Minibinder recognition of an endoribonuclease L-PSP/chorismate mutase-like protein

The target is an endoribonuclease L-PSP/chorismate mutase-like domain-containing protein from Alphaproteobacteria.

Target sequence: MSNFLSEKLNTLNVFKNSKQTSLANYRPYVITKNLVFISGQLPIKEKTLLHTGKVGKNISIVETKKSLEIATYNLLWTLSDAIDEYKNVKNTKCINLKGYLNCINNFDEHSLLFNTASDIIIEILGVENGSHSRSVIGVNSLPKNSPVEIDGVFSLIK

Starting binder: SNRILNDTERLYLGALRAALEEGASREQIVRHARDALDNGVRAADIRRVFQANPNYSEGDFQDVLRRARA

All structures and effects of sequence changes described here are predicted by computation, not measured.

1. Replacing binder Thr8 with Glu and Gly14 with Ser, both in helix 1, is computed to be favorable. Thr8 has no steady partner, whereas Glu8 forms a salt bridge with target Lys65. Gly14 only grazes target Phe107, but serine packs against it and Glu109 and hydrogen-bonds to Asp108. Either replacement could account for the gain, and this mutant becomes the current lead.

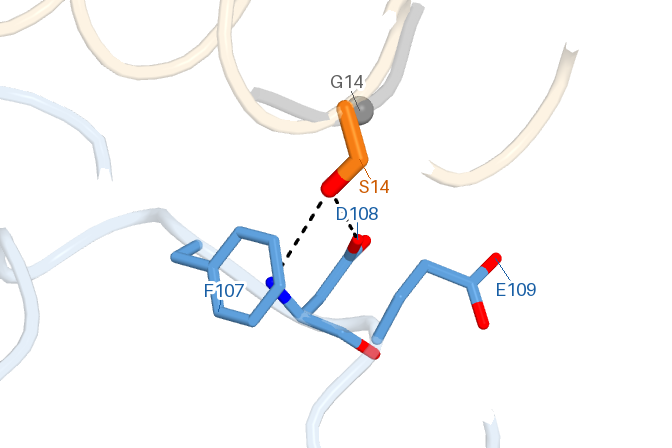
Gly14 to Ser, with the old residue in gray, the new side chain in orange and target Phe107, Asp108 and Glu109 in blue. The close-ups each come from a single predicted structure, whose polar contacts are dashed; the discussion ignores those that don't recur across predictions.

2. The mutant combining Arg17 to Glu, Ala19 to Arg, Gln28 to Phe and Arg31 to Trp scores far below the current lead. It cannot be placed reliably on the target, so only the old contacts offer clues. Arg17 and Arg31 pair with target Asp108 and Glu63, respectively, and each also bonds to the target backbone. Removing both positive charges from these acidic sites is a plausible cause.

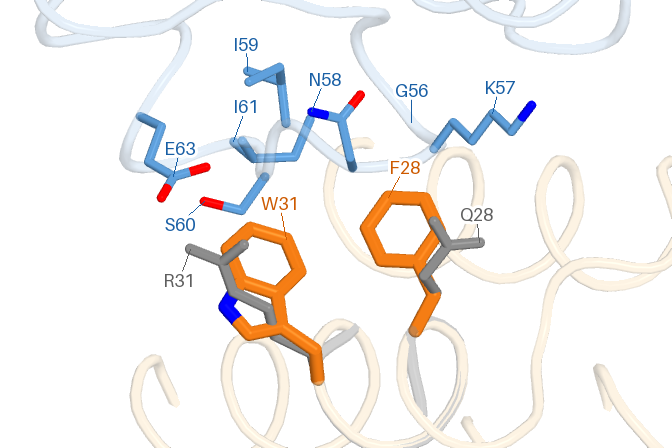
Arg31 to Trp and Gln28 to Phe, overlaid on the earlier pose, with target Lys57, Asn58 and Glu63.

3. With Asp35 to Glu, in helix 2, computed binding goes up. Both acids hydrogen-bond to target Ser60, but glutamate also bonds to the backbone of Ile61 and Val62 and rests against Val62. Its extra methylene probably brings the carboxylate within reach of the exposed amide groups at the start of a target helix. Glu35 is carried forward.

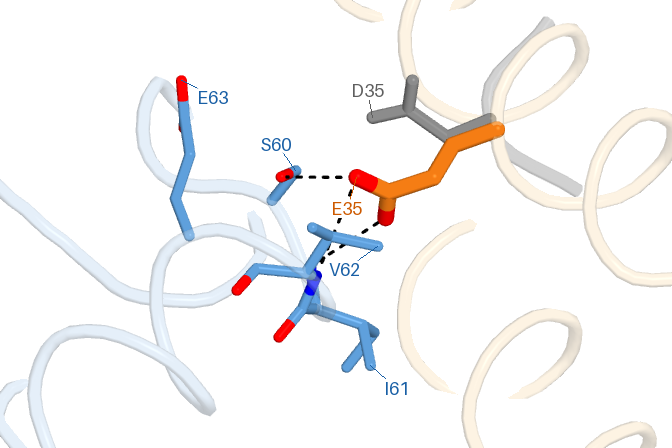
Asp35 to Glu beside target Ser60, Ile61, Val62 and Glu63.

4. Asp7 to Ser together with Gln28 to Leu is disfavored by the calculation. Binder position 7 still lies against target Leu112, and position 28 against target Lys57. The contacts do not explain the decline, and the current lead stands.

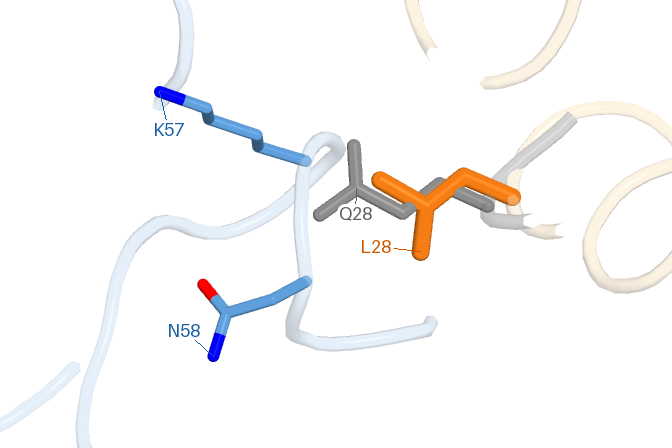
Gln28 to Leu near target Lys57 and Asn58.

5. For Arg31 to Gln, His32 to Ser and Glu35 to Trp, the predicted effect is positive. Binder positions 31 and 32 give up the salt bridge to target Glu63 and backbone bonds along Gly56 to Asn58. Trp35 trades glutamate's hydrogen bonds for packing along the target loop from Lys57 to Ser60. The broad indole ring may compensate for these losses, although the replacements are not separated here. All three enter the current lead.

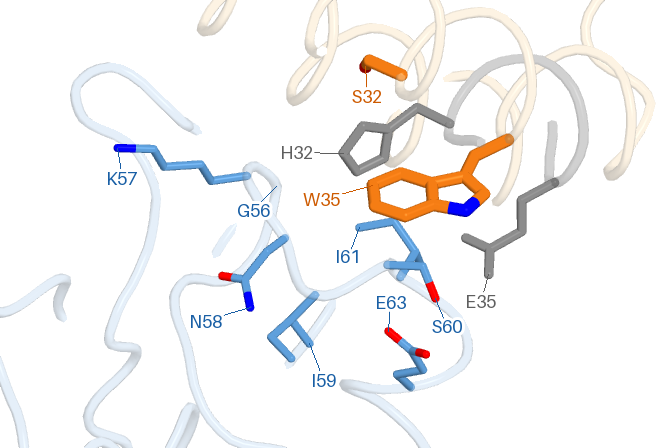
Glu35 to Trp and His32 to Ser alongside target Gly56 through Ile61 and Glu63.

6. Asp7 to Leu, Tyr12 to Lys, Glu21 to Asp and Glu22 to Ile are together computed to be strongly unfavorable. No dependable bound arrangement emerges. In the current lead, Asp7, Tyr12 and Glu22 meet target Leu112, Ile61 and Ile104, respectively. Lysine may be a poor substitute for an aromatic ring beside hydrophobic Ile61, but the other replacements could matter as much.

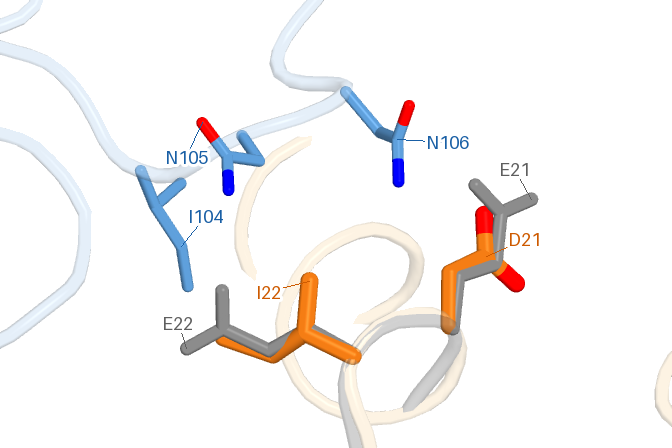
Glu22 to Ile and Glu21 to Asp, overlaid on the earlier pose, with target Ile104, Asn105 and Asn106.

7. When Trp35 to Glu is made alone, computed binding goes down sharply. Glutamate recovers its bonds to target Ser60, Ile61 and Val62, but tryptophan's packing over Lys57 to Ile59 disappears. Trp35 therefore appears central to the gain in mutant 5. With binder Gln31 and Ser32 making no steady contact, glutamate probably leaves too little of helix 2 holding this loop. The current lead keeps Trp35.

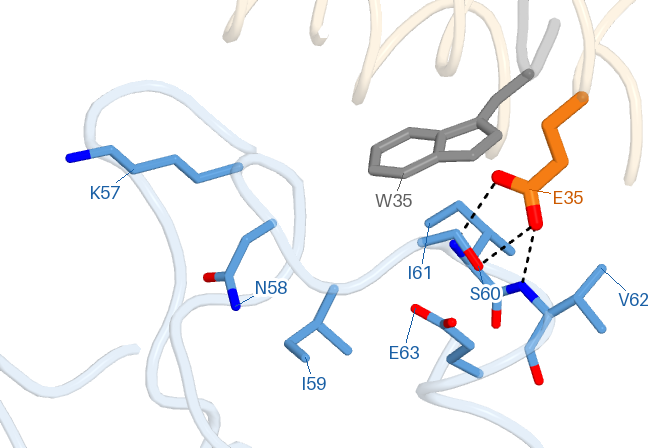
Trp35 to Glu with target Lys57 through Glu63.

8. The calculation strongly disfavors Arg10 to Tyr combined with Ala19 to Val. Arg10 packs against target Glu109 and Leu112 and forms a salt bridge with the former, while tyrosine hardly reaches either. Val19 makes firmer contact with target Ile104 than alanine does. Losing arginine's charge and flexible reach seems the likelier cause, though a cost from valine cannot be excluded.

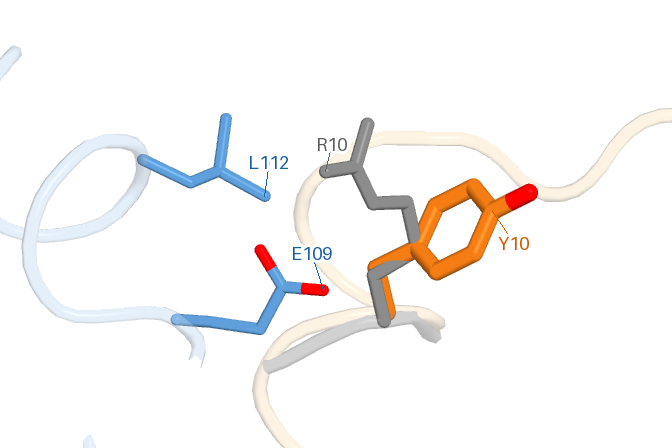
Arg10 to Tyr near target Glu109 and Leu112.

9. Arg10 to Glu, Tyr12 to Arg, Trp35 to Phe and Asn39 to Lys have a large negative predicted effect. The mutant's placement is too uncertain to assign contacts. In the old arrangement, Glu10 would face a like charge on target Glu109, Arg12 would bring a charge to hydrophobic Ile61, and Phe35 would offer the target loop a smaller ring. Any of these may contribute.

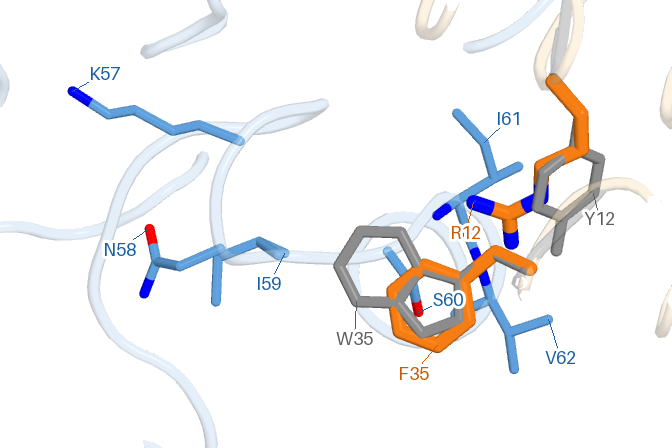
Trp35 to Phe and Tyr12 to Arg, overlaid on the earlier pose, with target Lys57 through Val62.

10. The mutant with Ala19 to Ser, Gln28 to Leu, Gln31 to Arg and Trp35 to Glu scores above the current lead and takes its place. Ser19 adds a hydrogen bond to the backbone of target Gly56. Where Gln28 meets only target Lys57, Leu28 also covers Gly56, Asn58 and Ser60. Arg31 regains target Asn58 and Glu63, and Glu35 again bonds to Ser60 and the adjoining helix. These neighbors may now hold the loop in tryptophan's stead, which would explain the contrast with mutant 7. Leu28 also packs more widely than in mutant 4, perhaps because binder Ser32 leaves room that histidine occupied.

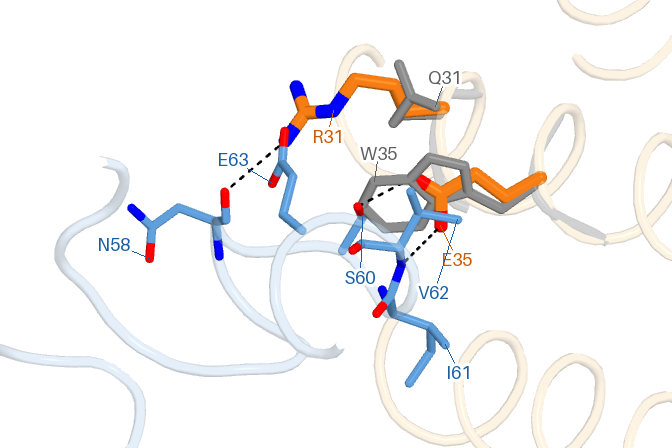
Trp35 to Glu and Gln31 to Arg, with the old binder overlaid on the new pose, beside target Asn58 and Ser60 through Glu63.

11. Glu8 to Asp with Arg17 to Lys leaves computed binding essentially unchanged. The shorter Asp8 loses the salt bridge to target Lys65, and Lys17 keeps neither of arginine's links to target Asn106 and Asp108. These particular bonds seem dispensable, at least while the charges are conserved. The current lead retains Glu8 and Arg17.

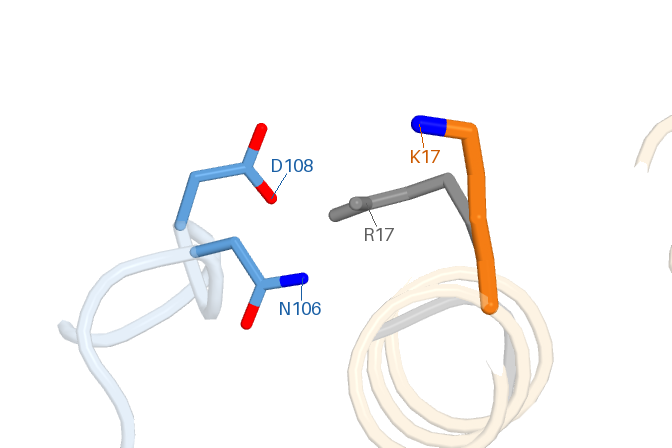
Arg17 to Lys near target Asn106 and Asp108.

12. With Leu11 to Phe, Tyr12 to Phe and Glu35 to Asp, computed binding goes down steeply. Leu11 sits among target Ile61, Phe107, Leu112 and Leu113. The bulkier Phe11 exchanges Phe107 for charged Lys65 and Glu109, and binder Asp7 and Arg10 lose their packing against target Leu112, suggesting a disturbed fit. Phe12 keeps tyrosine's contacts. Asp35 forfeits the backbone bonds gained in mutant 3, so it probably shares responsibility.

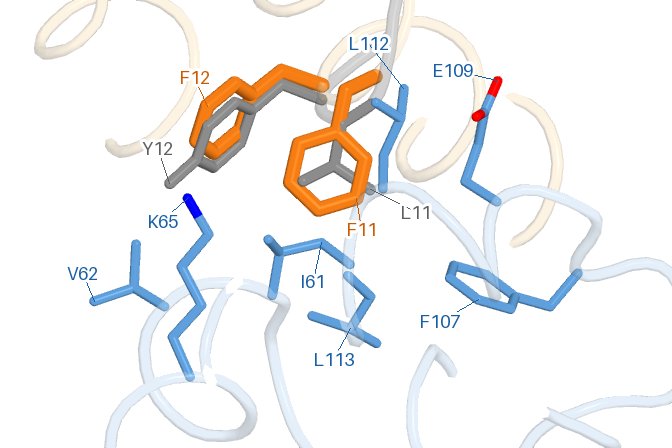
Leu11 to Phe and Tyr12 to Phe among target Ile61, Val62, Phe107, Leu112 and Leu113.

13. Glu21 to Tyr plus Glu22 to Met is computed to be highly unfavorable. The new side chains lie against target Asn106 and Ile104, respectively, but Glu21's hydrogen bond to Asn106 and Glu22's salt bridge to target Lys57 are gone. Packing alone seems a poor exchange for polar pairing at this end of helix 1.

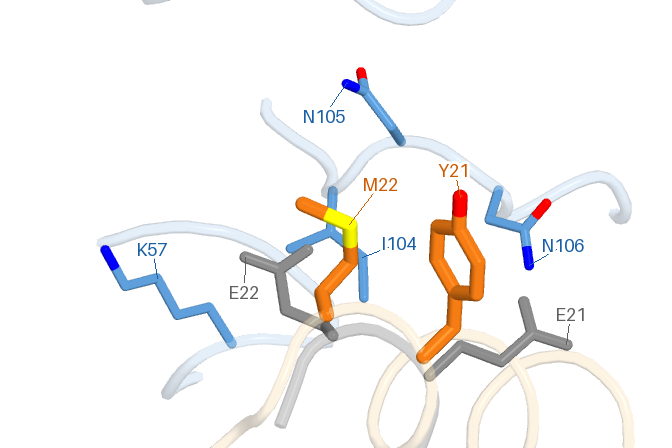
Glu22 to Met and Glu21 to Tyr with target Lys57 and Ile104 through Asn106.

14. The predicted effect of Asp7 to Trp, Arg17 to Asn, Ala18 to His and Asn39 to Ile is negative. His18 adds hydrogen bonds to target Asp108 and the Asn106 backbone, the same partners that Asn17 abandons. Trp7 only brushes target Leu112, and Ile39 has no steady partner. Binder Leu11 also loses target Phe107 and Leu113, and this loosened hydrophobic packing may outweigh the new bonds.

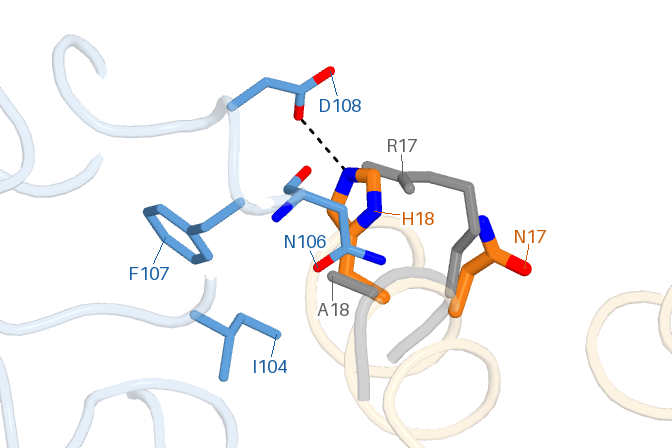
Ala18 to His and Arg17 to Asn near target Asn106, Phe107 and Asp108.

15. Ala15 to Tyr scores below the current lead. Alanine fits against target Ile61 and Phe107, whereas tyrosine leaves Phe107, extends toward Val55, Gly56 and Ser60, and bonds to the Ile59 backbone. Meanwhile binder Tyr12 loses target Val62, and binder Glu22 and Ala24 lose their salt bridge and packing with target Lys57. The large ring appears to win its contacts at its neighbors' expense.

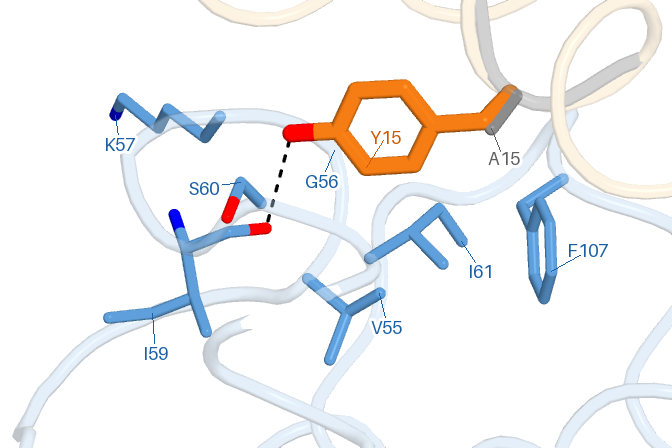
Ala15 to Tyr with target Val55, Gly56, Ile59, Ile61 and Phe107.

16. Leu28 to Glu is strongly disfavored by the calculation. Leucine's broad contact with the target loop shrinks to Lys57 alone, with no salt bridge to that lysine. Binder Ser19 also loses its bond to target Gly56, and binder Glu22 its pairing with Lys57. A nonpolar side chain here probably helps seat the loop for the surrounding polar interactions.

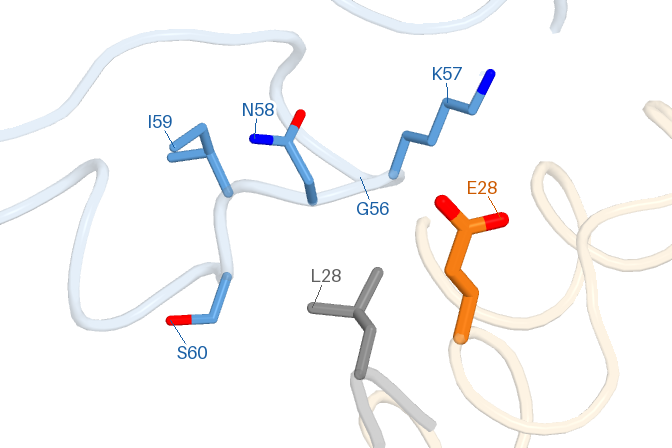
Leu28 to Glu alongside target Gly56 through Ser60.

Mutant 10 is the best design overall, with a confidently modelled interface and predicted binding far above that of the starting binder. It carries Thr8 to Glu, Gly14 to Ser, Ala19 to Ser, Gln28 to Leu, His32 to Ser and Asp35 to Glu.

Final binder: SNRILNDEERLYLSALRASLEEGASRELIVRSAREALDNGVRAADIRRVFQANPNYSEGDFQDVLRRARA

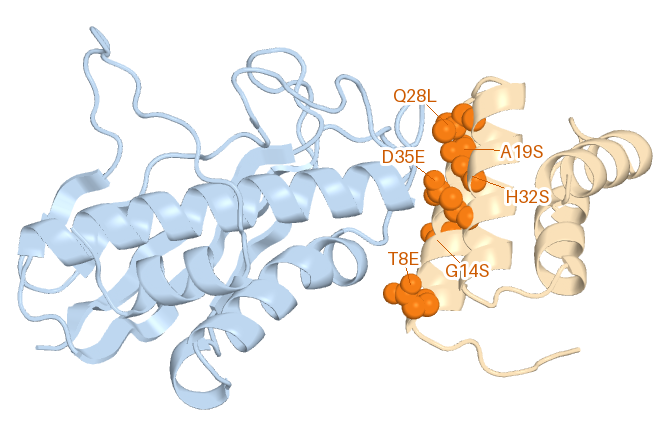
The whole final complex, with the target in pale blue, the binder in pale orange and side chains that differ from the start as orange spheres.

On binder helix 1, the predictions favor Leu11, an aromatic residue at 12 and a small one at 15 against the target's hydrophobic surface around Ile61, Phe107 and Leu112. Around these they favor polar partners: Arg10 for target Glu109, Glu21 for target Asn106, Glu22 for target Lys57 and Ser19 for the target backbone at Gly56. Glu8 and Ser14 are favored as a pair, and positions 8 and 17 tolerate shorter residues of the same charge. Except at position 15, these preferences rest on grouped replacements.

On helix 2, the predictions favor nonpolar cover for the target loop from Gly56 to Ser60. Trp35 can supply it, but the preferred combination uses Leu28, with Arg31 facing target Glu63 and Glu35 reaching the backbone of target Ile61 and Val62. In this setting, they argue against a bulky ring at binder position 15, an acid at 28 or a shorter acid at 35, and less directly against enlarging Leu11 or removing the charges at 10, 21 and 22.